A minibinder against a cotton RNase H domain

A lone tryptophan sits in a loop at one side of the binding site on this target, an RNase H type-1 domain-containing protein from Gossypium. Beside it runs a sheet whose strands offer a methionine, a phenylalanine, two arginines and backbone groups available for pairing. The binder was a 63-residue miniprotein. All structures and binding outcomes described here were computed, and none was measured.

Target sequence: MIKLMWALIDTTSAIRANVAMSGGVVRDHDGNWIVGFTRFLGVYPLFEAEVWSILGGILILLNKGYRRAIILTDNLEVAQILNDLDLEDSGITMLRRTQRIMRLEGMWKIKHIPRNRN

Starting binder: MTKDEAFKKYLELVEYLKKNPKFKDQFKIKDDGEVIPDPPINEEEKKLSDKLFSLFRIMRENQ

At the start, the binder's first helix lay against target R16, M21 and F40, its second strand paired with the backbone of target T38, and its second helix reached from target F37 to T12. Each step mutated the best design so far, called the template, and was compared with it.

The first step combined S49D and F53E in the second helix and ranked far lower, without a reliable binding pose. Binder F53 had covered target G36, F37 and T38, while S49 only grazed target W33. Acids probably suit this largely nonpolar patch poorly, though neither mutation was tested alone.

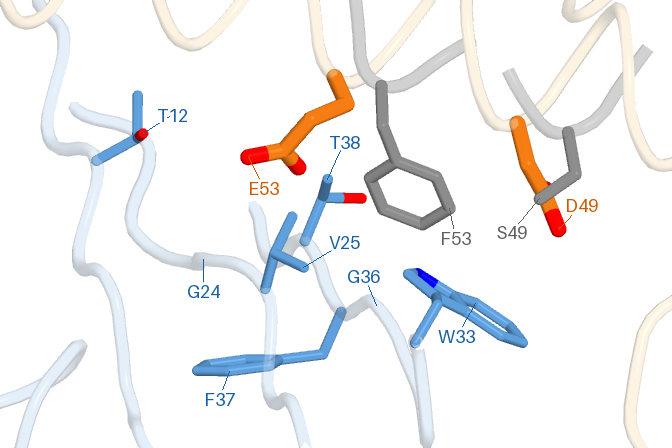
S49D and F53E, laid onto the template's pose near target W33, G36, F37 and T38, with old side chains gray, new ones orange and target residues blue. Dashes in these pictures mark polar contacts in a single prediction; the text counts only contacts that most of the models share.

With K3F, in the first helix, predicted affinity rose. The lysine had rested against target R16, and the phenylalanine kept that contact while adding target I15 and V19. A ring probably suits these nonpolar neighbors better, and it removes a positive charge beside an arginine. This variant became the template.

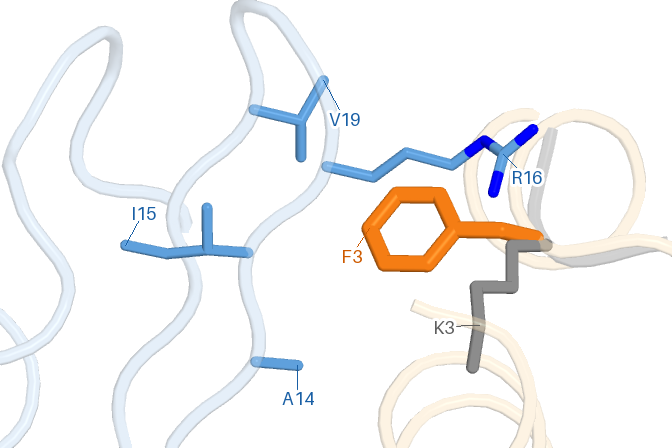
K3F beside target I15, R16 and V19, with the old binder laid onto the new pose.

Pairing F7W in the first helix with E34T in the second strand scored below the template. Tryptophan met the same target residues as phenylalanine, V19, M21 and F40, and threonine still touched target R39. However, the backbone hydrogen bond from binder P37 to target G36 disappeared, suggesting a disturbed strand pairing.

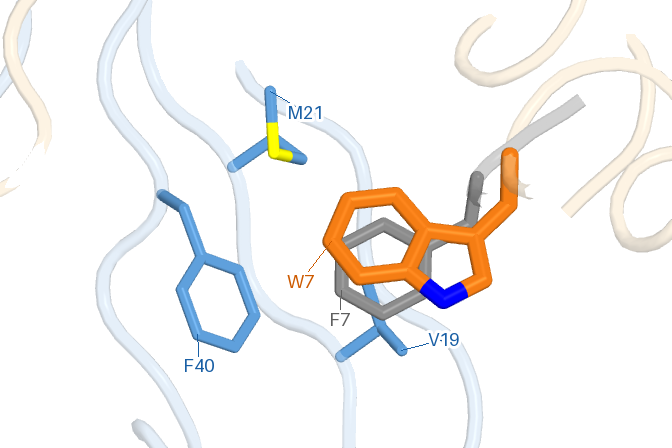
F7W among target V19, M21 and F40.

V35L with R60F ranked far lower, and the binder could not be placed with confidence. Binder V35 had paired with the backbone of target T38. R60, in the second helix, had hydrogen-bonded to target T12 and S13 and formed a salt bridge with target D74. Phenylalanine can do neither, a plausible cause, although V35L may have contributed.

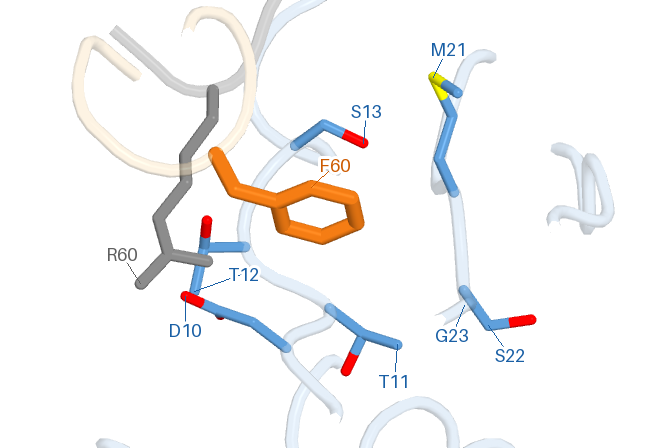
R60F near target D10, T12, S13 and M21.

Predicted affinity fell sharply with N62E, at the end of the second helix. Both asparagine and glutamate merely brushed target R16, and no salt bridge formed. The contacts do not explain the loss.

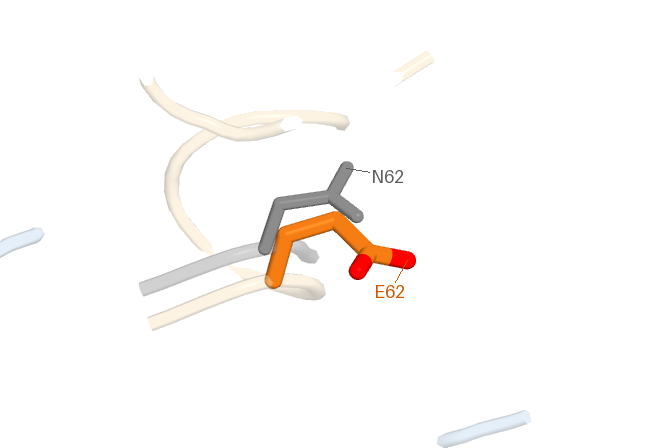
N62E, with no target residue close enough to be drawn.

Y10M and M59I together scored far below the template and left the pose uncertain. Both original residues had touched target M21, one from each helix, and binder Y10 had also hydrogen-bonded to target T38. Methionine lacks the hydroxyl for that bond, and isoleucine has a shorter reach than methionine, so either mutation could have mattered.

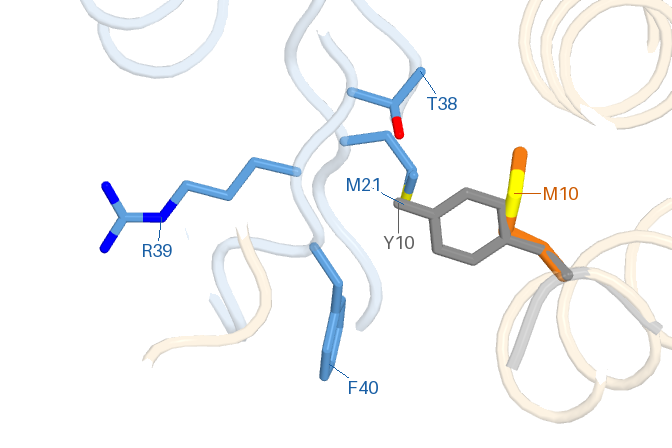
Y10M near target M21, T38 and F40, with the variant laid onto the template's pose.

On its own, F7W ranked far lower. The indole again met target V19, M21 and F40, and the bond between binder P37 and target G36 was again lost, this time with the contact between binder L52 and target T38. The larger ring may shift the binder without reaching any new surface.

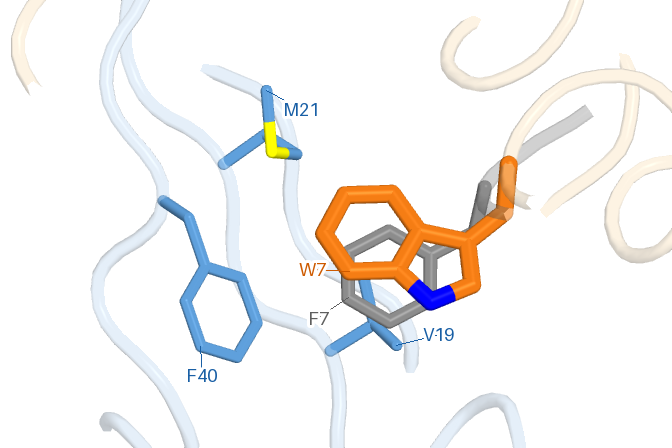
F7W against target V19, M21 and F40.

G33E, in the second strand, lowered predicted affinity. The glycine had made little contact, whereas glutamate formed a salt bridge with target R39 and a backbone hydrogen bond with target F40. Meanwhile binder D32 lost its own bridge to that arginine. The new acid seems to have displaced an existing partner, and losing glycine's flexibility may have added a cost.

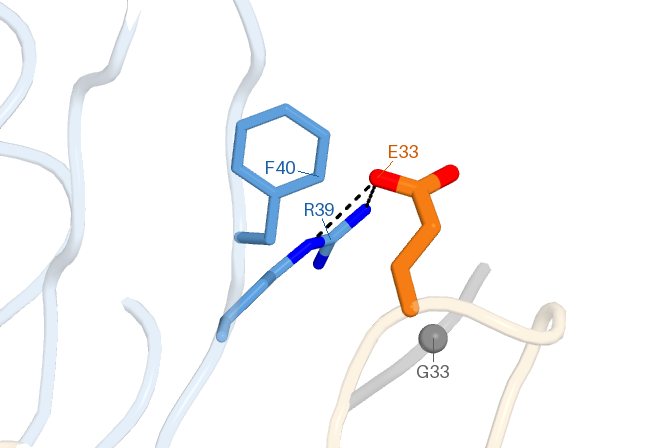
G33E beside target R39 and F40.

The next step, F56L with R60K in the second helix, scored above the template. Leucine kept target T12 and M21 but gave up the ring's contacts with target S13, S22, G23 and T38. Lysine preserved the bridge to target D74 and the hydrogen bond to the S13 backbone, and binder F53 gained target F37. Smaller side chains may have let the helix settle better, though the credit cannot be divided. Both mutations were carried forward.

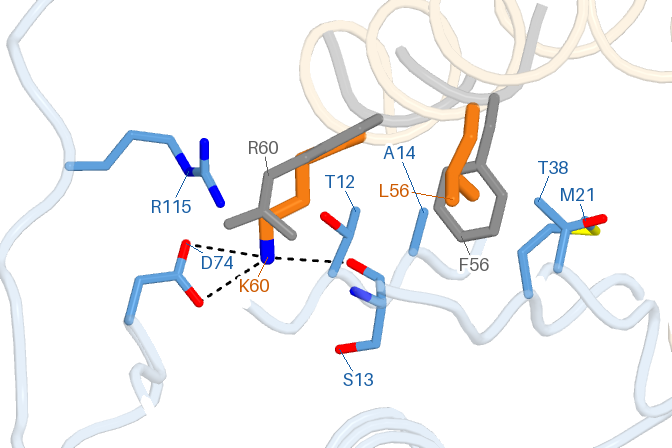
F56L and R60K near target T12, S13, M21, D74 and R115.

D50E, in the same helix, ranked lower. Neither acid made a lasting contact with the target, so the interface offers no explanation.

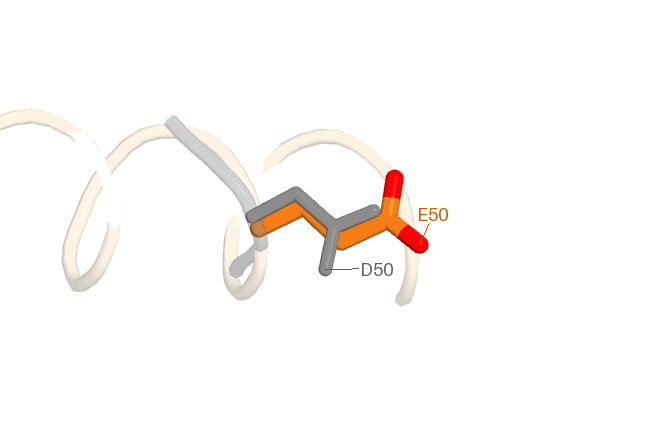
D50E, with no target residue within drawing range.

When D4E was combined with M59Y, predicted affinity fell steeply and no dependable pose emerged. Binder D4 had formed a salt bridge with target R16, and M59 had lain against target M21. A longer acid could misalign the bridge, or a rigid ring could crowd the methionine.

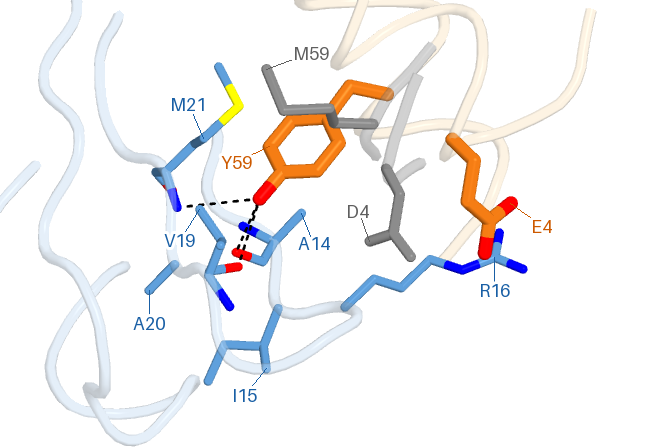
D4E and M59Y near target A14, R16, V19 and M21.

L56Q scored far below the template. Leucine had touched target T12 and M21, while glutamine left M21 and hydrogen-bonded to target T12, T38 and the S22 backbone. Elsewhere, the links from binder D4 to target R16 and from binder P37 to target G36 were lost. Burying an amide here probably cost more than its new bonds repaid, since this position had accepted both phenylalanine and leucine.

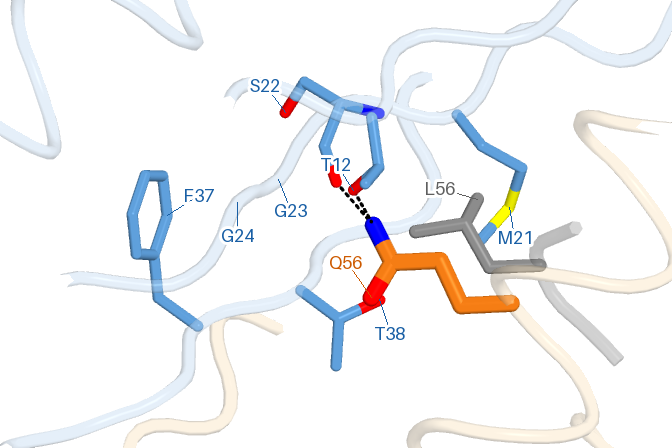
L56Q among target T12, M21, S22 and T38.

P37A, in the second strand, raised predicted affinity. Alanine retained the contact with target W33 and the backbone hydrogen bond to target G36, though it no longer pressed against that glycine. Binder D38 gained a salt bridge with target K64, and L56 reached target G23. Removing the proline ring may have relaxed the strand, and this variant became the template.

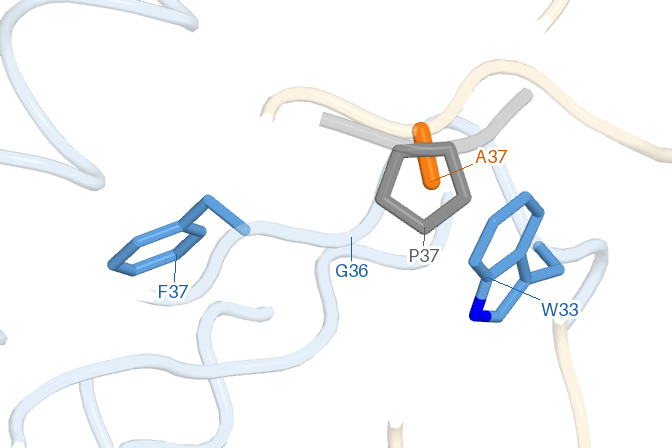
P37A beside target W33, G36 and F37.

F53V left the ranking essentially unchanged. Valine kept target W33 and picked up V25 while giving up G36, F37 and T38, and binder R57 formed a salt bridge with target D10. An aromatic ring was apparently dispensable when the replacement stayed nonpolar. The template kept F53.

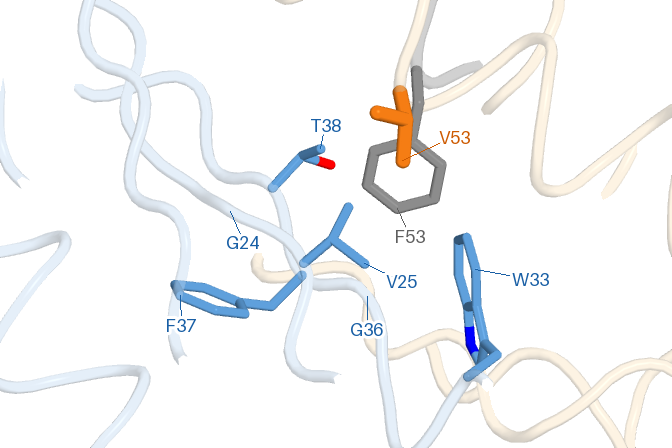
F53V near target V25, W33, G36 and F37.

Together, A37E and M59Y ranked far lower. Glutamate preserved the backbone bond to target G36. Tyrosine kept target M21, added A14 and hydrogen-bonded to the V19 backbone, but the binder's first helix lost contacts with target I15 and V19 and its bridge to R16. The ring may have crowded that helix. Both variants containing M59Y fared badly, although each carried another mutation.

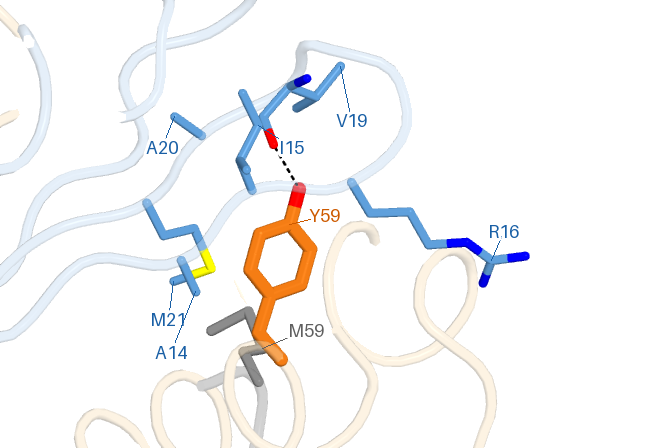
M59Y near target A14, R16, V19 and M21.

For F7Y with E61I, predicted affinity fell. Tyrosine met target V19, M21 and F40 as phenylalanine had, and binder position 61, in the second helix, had no steady contact either way. Binder I36 lost target I60, and D38 lost its bridge to target K64. Like tryptophan, tyrosine may be too large for this nonpolar spot.

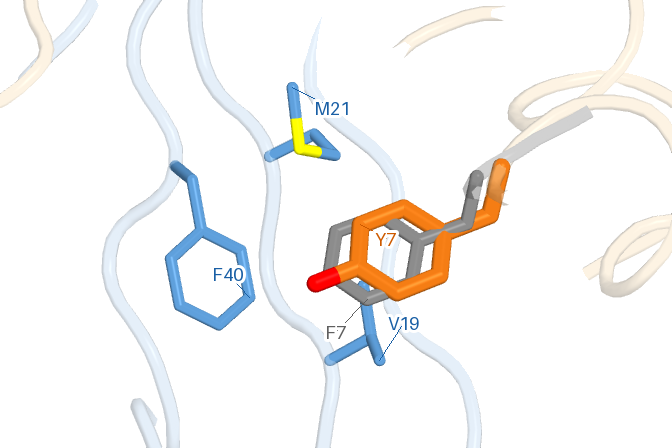
F7Y among target V19, M21 and F40.

V35P scored below the template. A backbone hydrogen bond to target T38 survived, so the contacts say little about the loss. Proline has no amide hydrogen and fits poorly within many strands, which may have weakened the pairing.

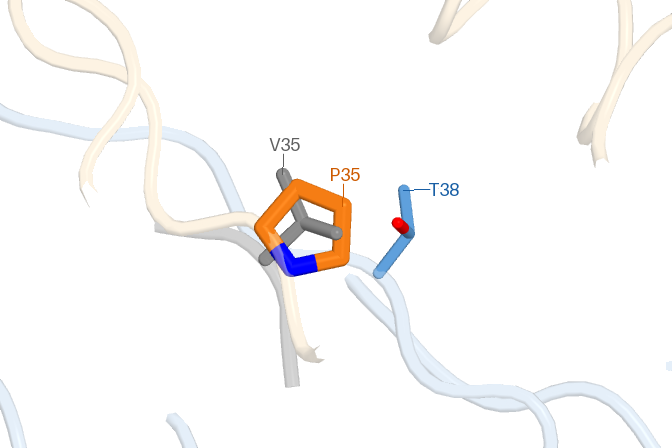
V35P beside target T38.

E61I alone ranked about level with the template and was not kept. Neither side chain engaged the target steadily. This neutral result points to F7Y as the likelier cause of the loss when the two were combined.

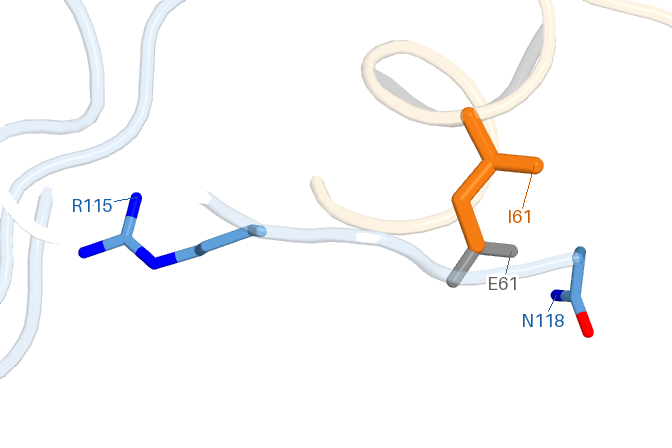
E61I near target R115 and N118.

The best design overall carried K3F, P37A, F56L and R60K. It ranked far above the starting binder, with a confidently predicted interface.

Final binder: MTFDEAFKKYLELVEYLKKNPKFKDQFKIKDDGEVIADPPINEEEKKLSDKLFSLLRIMKENQ

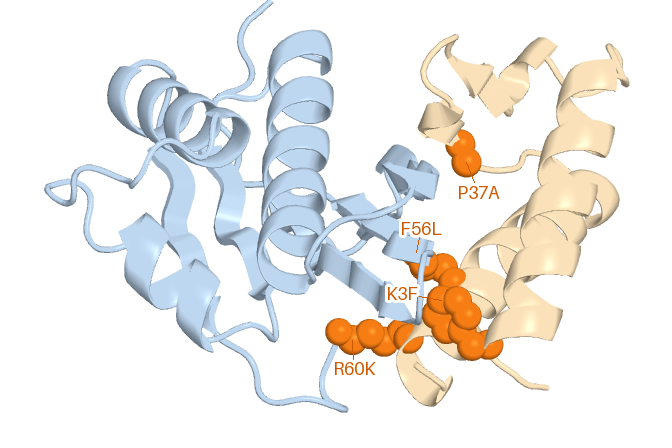
The final complex, with the target pale blue, the binder pale orange and the side chains that differ from the start as orange spheres.

The predictions favor a binder that covers the target's sheet with moderately sized nonpolar groups. Phenylalanine suits binder position 3, against target I15, R16 and V19, and position 7, against target V19, M21 and F40. Binder Y10, L56 and M59 complete the cover over target M21, with Y10 also bonding to target T38. Position 53 accepts either phenylalanine or valine beside target W33. Along the strand, the favored residues are valine at binder position 35 and alanine at 37, pairing with the backbones of target T38 and G36. Around this core, binder D4, D32, D38 and K60 meet opposite charges at target R16, R39, K64 and D74.

The predictions disfavor larger rings at binder position 7, glutamine at 56, proline at 35 or 37, and glutamate at 33 or 62. Less certainly, because they were tested only in pairs, they argue against tyrosine at 59, an acid at 53 and loss of the positive charge at 60. New hydrogen bonds and salt bridges did not pay off when established contacts were lost along with them.